Designing a minibinder for an archaeal GIY-YIG nuclease family protein

The target is a GIY-YIG nuclease family protein, or possibly one domain of it, from a Candidatus Bathyarchaeota archaeon. The site combines helices, strands and loops, with a pair of aromatic side chains among many positively charged ones.

Target sequence: MVKGVYVLAISVCRDAAAEIGALGLISFRKGIYAYVGSAQKGLESRLRRHFRKRKREFWHIDYLLSKPQANIVDVFYKEGGKREECRAAEMLAEESGFAVRGFGCSDCNCKSHLFFFENVEKLERICLALDFVPLSRQRVITLRNV

Starting binder, 65 residues in three helices: NEEGLDPDDRMAYRAHPLLAYLAANHPGSEAYRRLKRLADHPSSNADDVHAEFASIVELVRRELQ

This is the structural model for those sequences.
Amino acid sequence: MVKGVYVLAISVCRDAAAEIGALGLISFRKGIYAYVGSAQKGLESRLRRHFRKRKREFWHIDYLLSKPQANIVDVFYKEGGKREECRAAEMLAEESGFAVRGFGCSDCNCKSHLFFFENVEKLERICLALDFVPLSRQRVITLRNV
Amino acid sequence: NEEGLDPDDRMAYRAHPLLAYLAANHPGSEAYRRLKRLADHPSSNADDVHAEFASIVELVRRELQ
């Protein structure tokens, strides 16, 4: 995987708050969050970086994923570029419980790139309907352990 | 291994302190506006987040140094 669009299923195992760069302090309810992103090159390297807890935070998603309460539990992938990323964000927004306002919102006129879901099964159904494929559990473990 | 850091990490190491510097010293600058937008999300506006970061660094060197 060199380029493509991805959705991170992030479990927040208890209510948490995090300073999300310039957005300031954001509260995160316990539950499942979907983060949509893409890469034009270095997709696998970027996914590996998302799994690392220790890194220099820069992007909004870095600040959330640095919290011990927030862990990636699934990854969904499809071929596509920035346009497909924005489309996926729009569809996830329509189906989510709520969008985290302003999260990731500079590059594609999407209202958010991070969405709350009560359960992972609904998120998976939406991702499959958008032609995303889940990475295998073995693949996810491999990305985490690098 | 710091020498083996991927391009995103190498950028983040430089971008993080630059953003703080621009926020404190040049909050009205074009460089700050562009870097603040770049900090939102890993997808680049044009093509490549690293190319945009390089362009911002050059702008800072030329205009604010």

Every structure and outcome described here is a computed prediction, not a laboratory measurement. Each design is compared with the parent sequence, the best one so far, and its substitutions carry forward only where stated.

1. Q: Binder loop residue Asp6 forms a salt bridge with target Arg52. What does D6L do? A: The design ranks far lower, and the binder cannot be placed reliably. Leucine probably suits this charged, exposed patch less well than a carboxylate.

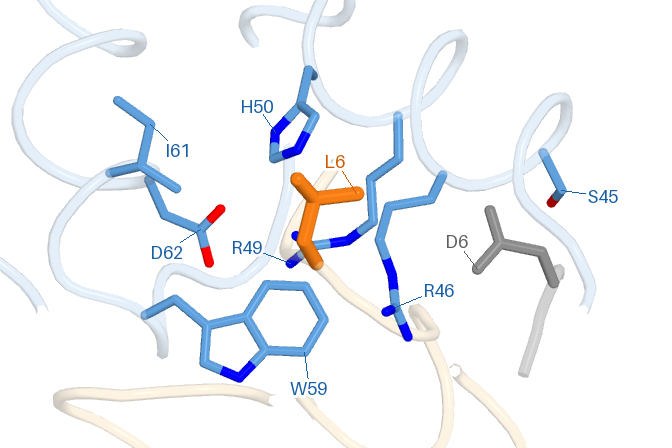
D6L overlaid on the parent's pose near target Arg46, Arg49 and Trp59, with the old side chain gray, the new one orange and target residues blue. In every panel, a dashed line is a polar contact in that particular model; the text counts only contacts that most of the models share.

2. Q: Binder Asp6 pairs with target Arg52, Asp9 in helix 1 with Arg49 and Arg52, and loop residue Pro42 rests against Arg46 and Trp59. How does D6F/D9L/P42K fare? A: It is expected to reduce affinity greatly. No dependable binding arrangement emerges. Removing two acids and adding a lysine near arginines may be unfavorable, though the effects cannot be separated.

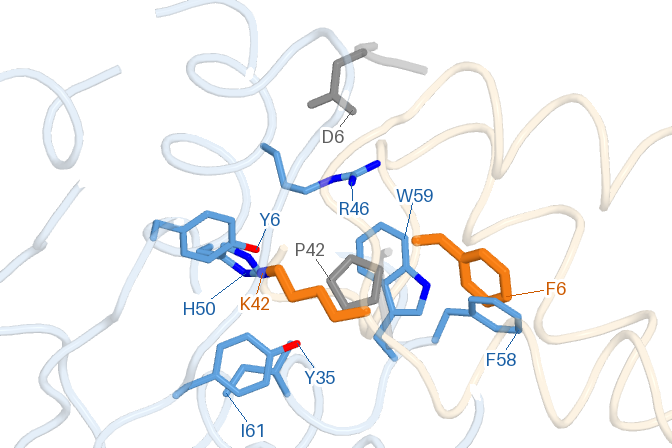
P42K and D6F overlaid on the parent's pose, with target Arg46, Phe58 and Trp59.

3. Q: Leu35 in binder helix 2 lies against target Phe58. What follows from L35M? A: The design is far inferior by the score, and its placement is uncertain. Both side chains are hydrophobic, and the contacts do not explain so large a drop.

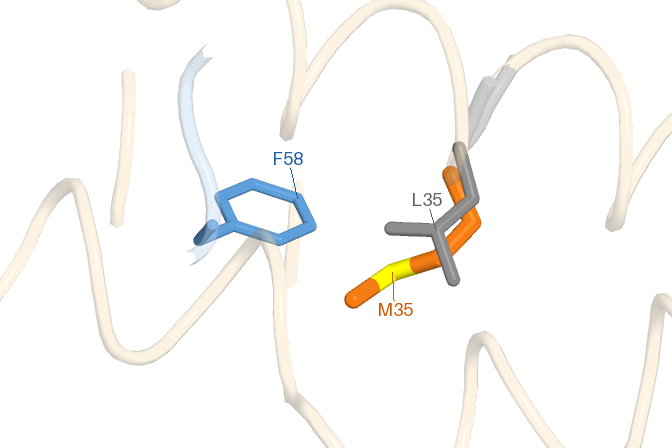
L35M overlaid on the parent's pose beside target Phe58.

4. Q: Binder His16 touches target Arg56 and hydrogen-bonds to the Glu57 backbone. In binder helix 3, Asp47 grazes target Gln40 and Asp48 pairs with Lys41. What about H16V/D47T/D48P? A: It ranks much lower. Val16 meets target Arg56 and Phe58, while Thr47 and Pro48 only brush Lys82, and binder Ala12, Asp40 and Pro42 lose some packing. The missing hydrogen bond, the missing salt bridge and a proline in a helix could each contribute.

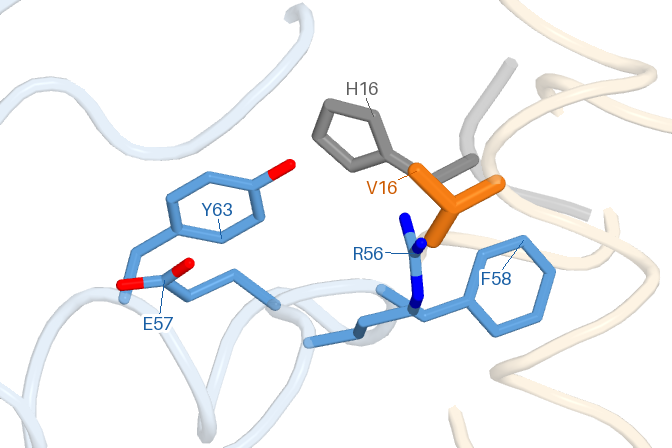
H16V with target Arg56, Glu57 and Phe58.

5. Q: Binder Asp9 forms salt bridges with target Arg49 and Arg52. How does D9T compare? A: The ranking is essentially unchanged, and the parent sequence stays. Thr9 hydrogen-bonds to both arginines, suggesting that a hydroxyl can stand in for the charge here.

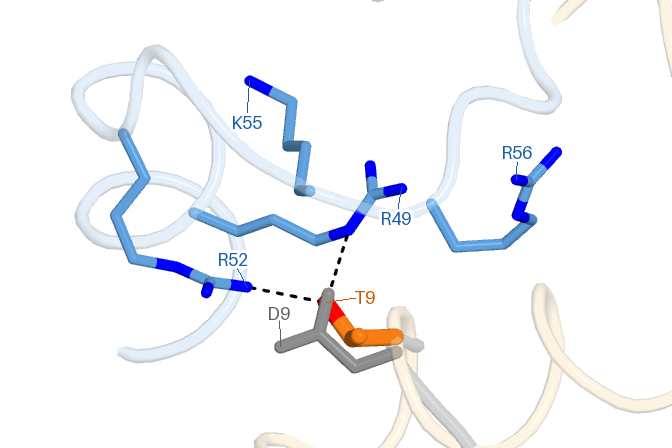
D9T with target Arg49 and Arg52.

6. Q: The backbone of binder Leu38, in helix 2, hydrogen-bonds to target Trp59, while Asp47 skims target Gln40 and Asp48 pairs with Lys41. What does L38K/D47K/D48Q do? A: A large reduction in affinity is expected, with no trustworthy placement. The added positive charge may be a poor match for this basic site.

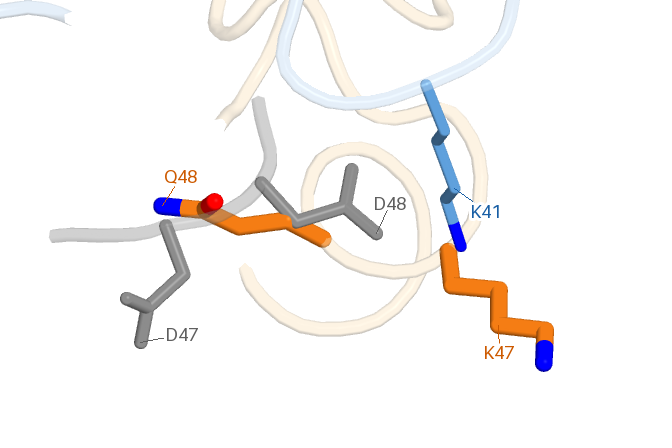
D48Q and D47K overlaid on the parent's pose near target Lys41.

7. Q: Binder Asp47 makes only glancing contact with target Gln40. What happens with D47Y alone? A: The design ranks far lower, and its binding geometry is unresolved. So faint a contact does not explain this, though lost negative charge or added bulk might.

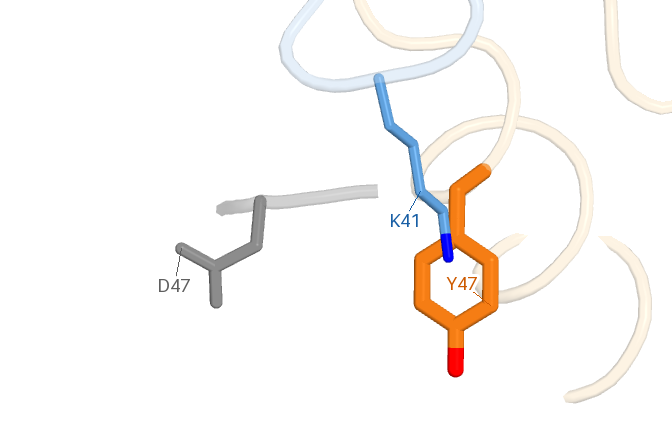
D47Y overlaid on the parent's pose near target Lys41.

8. Q: In binder helix 1, Asp8 pairs with target Arg46 and touches Arg49 and Trp59. Binder Asp9 bridges to Arg49 and Arg52, and Met11 lies on target Phe58 and Trp59. How does D8K/D9V/M11Q perform? A: By the score it is far inferior, and no reliable complex is predicted. Charge reversal, lost polar contacts and weaker hydrophobic packing are all plausible causes.

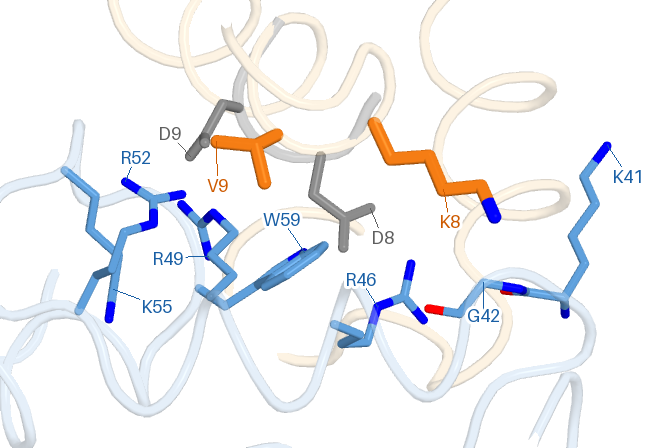
D8K and D9V overlaid on the parent's pose, with target Arg46, Arg49, Arg52 and Trp59.

9. Q: Binder Asp9 engages the same two arginines, Arg37 in helix 2 touches target Ser106 and bonds to its backbone, and the Leu38 backbone bonds to target Trp59. What comes of D9P/R37Q/L38H? A: It ranks much lower, with the binder's position in doubt. Proline offers the arginines no polar side chain and may disturb helix 1, but its effect is not isolated.

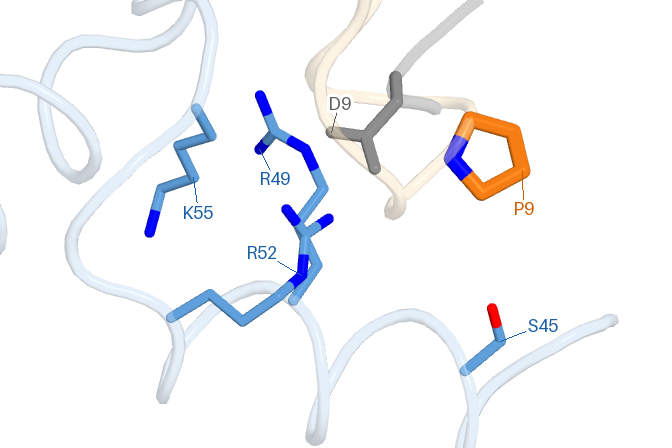
D9P overlaid on the parent's pose near target Arg49 and Arg52.

10. Q: Binder Asp6 and Asp9 pair with target arginines, while Lys36 in helix 2 scarcely reaches target Ala22. What is expected of D6L/D9N/K36E? A: It is expected to reduce affinity sharply, and no clear pose emerges. D6L fares similarly alone, so it may be enough to account for this.

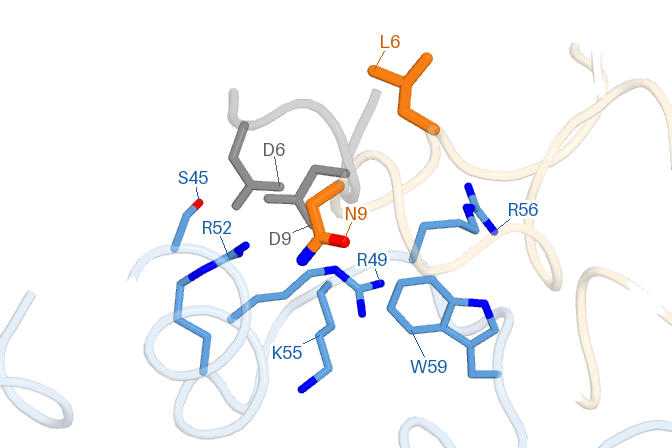
D6L and D9N overlaid on the parent's pose, with target Arg49, Arg52 and Arg56.

11. Q: Binder Asp8 pairs with target Arg46 and touches Arg49 and Trp59, Ala12 in helix 1 meets target Arg56, and Asp48 pairs with Lys41. How does D8W/A12V/D48Q fare? A: It ranks higher and becomes the parent sequence. Trp8 lies against target Trp59, and Val12 reaches Phe58 as well as Arg56. Gln48 has no stable partner, and binder Ser43 loses its hydrogen bond to target Glu85. Extra hydrophobic packing may outweigh the lost salt bridges, but no single substitution can be credited.

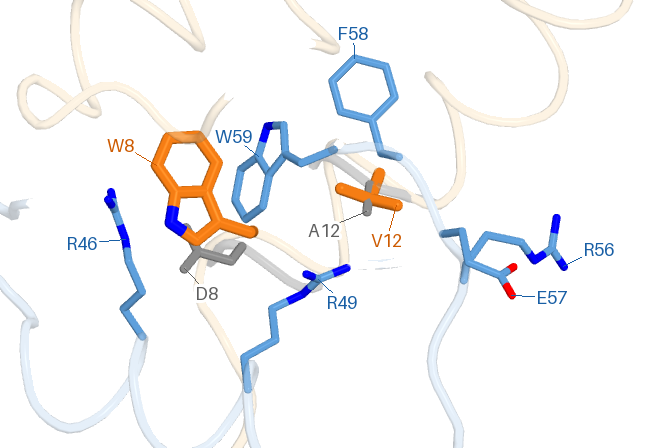
D8W and A12V with target Arg46, Arg56, Phe58 and Trp59.

12. Q: Binder Trp8 rests on target Trp59. What does the reversion W8D do? A: It is expected to enhance affinity, and this design becomes the parent sequence, keeping Val12 and Gln48. Asp8 regains its salt bridge to target Arg46 and its packing against Arg49 and Trp59. The previous gain therefore seems to have come despite the tryptophan. In this parent, the binder's stretch from the end of helix 2 into helix 3 also makes different contacts than at the start.

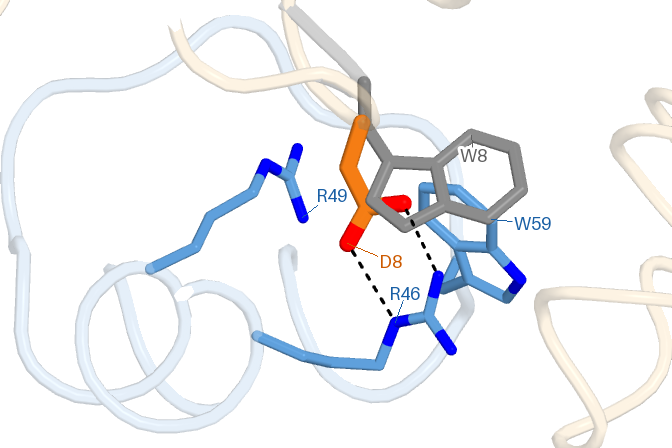
W8D with target Arg46, Arg49 and Trp59.

13. Q: Binder Pro42 now nestles against target Phe58, Trp59 and His60. What about P42Y? A: The design is far inferior by the score. Tyr42 contacts target Arg46, His50 and Trp59, and binder Ala15 reaches Phe58. However, binder His16 and Ser43 lose hydrogen bonds to Arg56 and Trp59, respectively, and Ser44 leaves target Tyr35. Replacing a compact, rigid residue with a large one probably reshapes the loop.

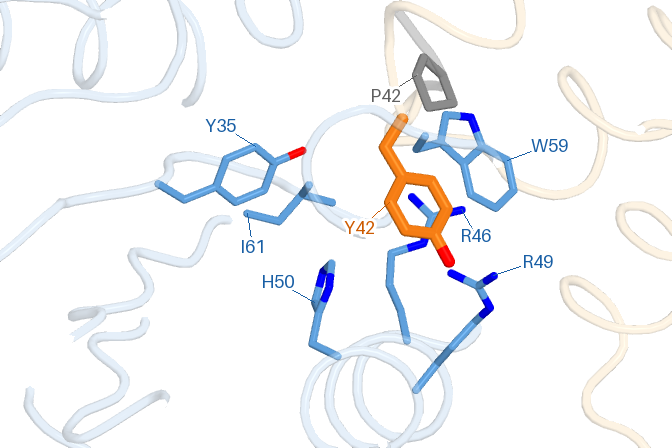
P42Y with target Arg46, His50 and Trp59, the parent overlaid on the new pose.

14. Q: Binder Ser44 sits against target Tyr35, Gly104 and His113, hydrogen-bonding to Glu85, His113 and the Val36 and Gly104 backbones. Binder Leu38 grazes target Phe58, and binder His50, in helix 3, grazes Arg46 and Trp59. What does L38F/S44D/H50N do? A: It ranks far lower, and the binder shifts. Asp44 lies along target Ser38, Ala39, Gln40 and Lys82, making new hydrogen bonds but approaching the like-charged Glu85. Phe38 makes only light contact, and Asn50 none that lasts. Repulsion and loss of the serine's network are likely contributors.

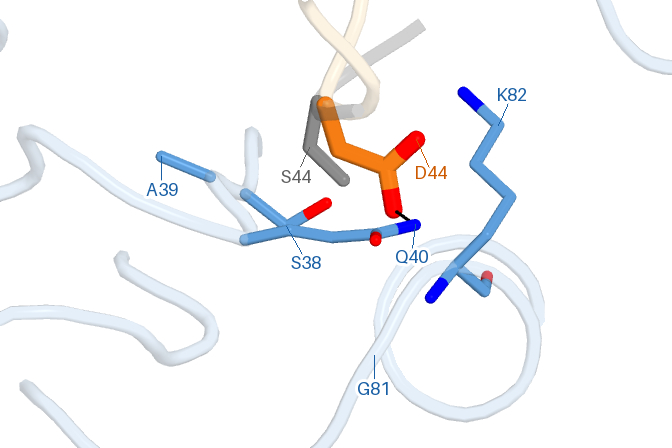
S44D with target Ser38, Gln40 and Lys82, the parent overlaid on the new pose.

15. Q: Binder Val12 touches target Arg56, Phe58 and Trp59. Asp40 in binder helix 2 meets target Ala22 and bonds through its backbone to His60, while Ala46 in helix 3 abuts target Arg46 and Trp59. How does V12A/D40Y/A46L compare? A: Predicted affinity is greatly reduced, and the binder docks differently. Ala12 meets target Pro134, Tyr40 engages Glu124, Pro134 and Arg137, and Leu46 has no steady partner. Together, the size changes probably spoil the original fit.

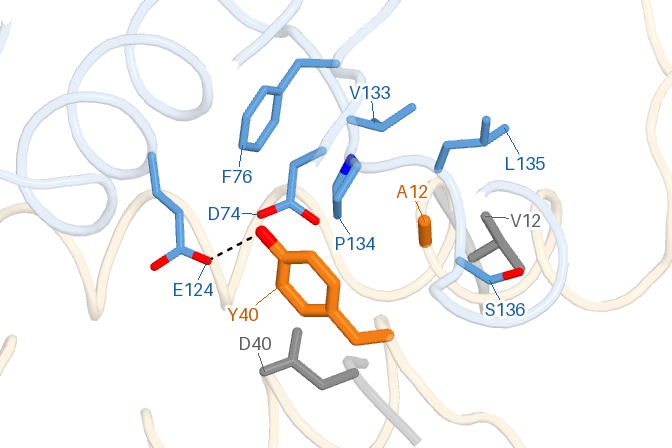
D40Y and V12A with target Glu124 and Pro134, the parent overlaid on the new pose.

16. Q: Binder loop residue Asn45 and helical Gln48 both touch target Lys82, and Ala46 touches target Arg46 and Trp59. What follows from N45H/A46L/Q48L? A: The design ranks lower. All three positions keep those partners, His45 adds hydrogen bonds to target Ser38 and Glu85, and Leu46 bonds backbone to backbone with Ser38. Binder Ser44 loses its contact with target Tyr35, which may matter, but the contacts do not clearly explain the decline.

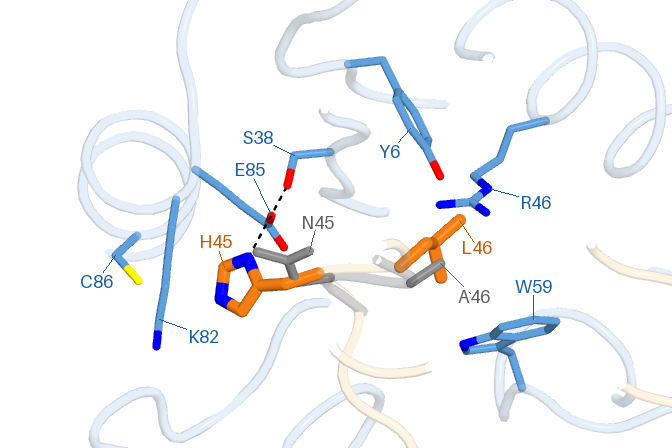
A46L and N45H with target Ser38, Arg46, Trp59, Lys82 and Glu85.

The best overall is design 12, which differs from the start by A12V/D48Q. It ranks far higher than the starting binder, and its interface is predicted with confidence.

Final sequence: NEEGLDPDDRMVYRAHPLLAYLAANHPGSEAYRRLKRLADHPSSNADQVHAEFASIVELVRRELQ

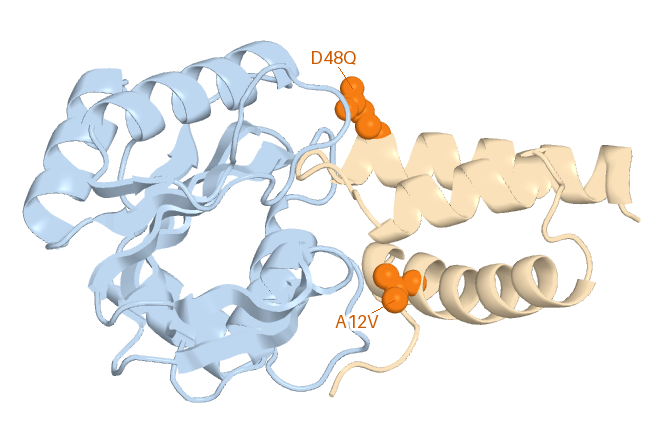
The final complex, with the target pale blue, the binder pale orange and the substituted Val12 and Gln48 side chains as orange spheres.

The predictions favor a binder that meets the target's arginines with acids. Binder Asp8 and Asp47 pair with target Arg46, Asp6 lies against Arg49, and Asp9 engages Arg49 and Arg52, a role threonine fills about equally well. They also favor modest hydrophobic side chains over target Phe58 and Trp59, supplied by binder Met11, Val12, Ala39, Pro42, Ala46 and Val49. Binder His16 and the small, polar Ser44 add hydrogen bonds. Valine at 12 and neutral glutamine at 48 are favored as a pair, with their separate shares unknown.

Single substitutions argue against leucine at binder position 6, tryptophan at 8, methionine at 35 and tyrosine at 42 or 47. Less directly, the combined ones argue against added positive charge, new prolines in the helices and an acid at 44 near target Glu85.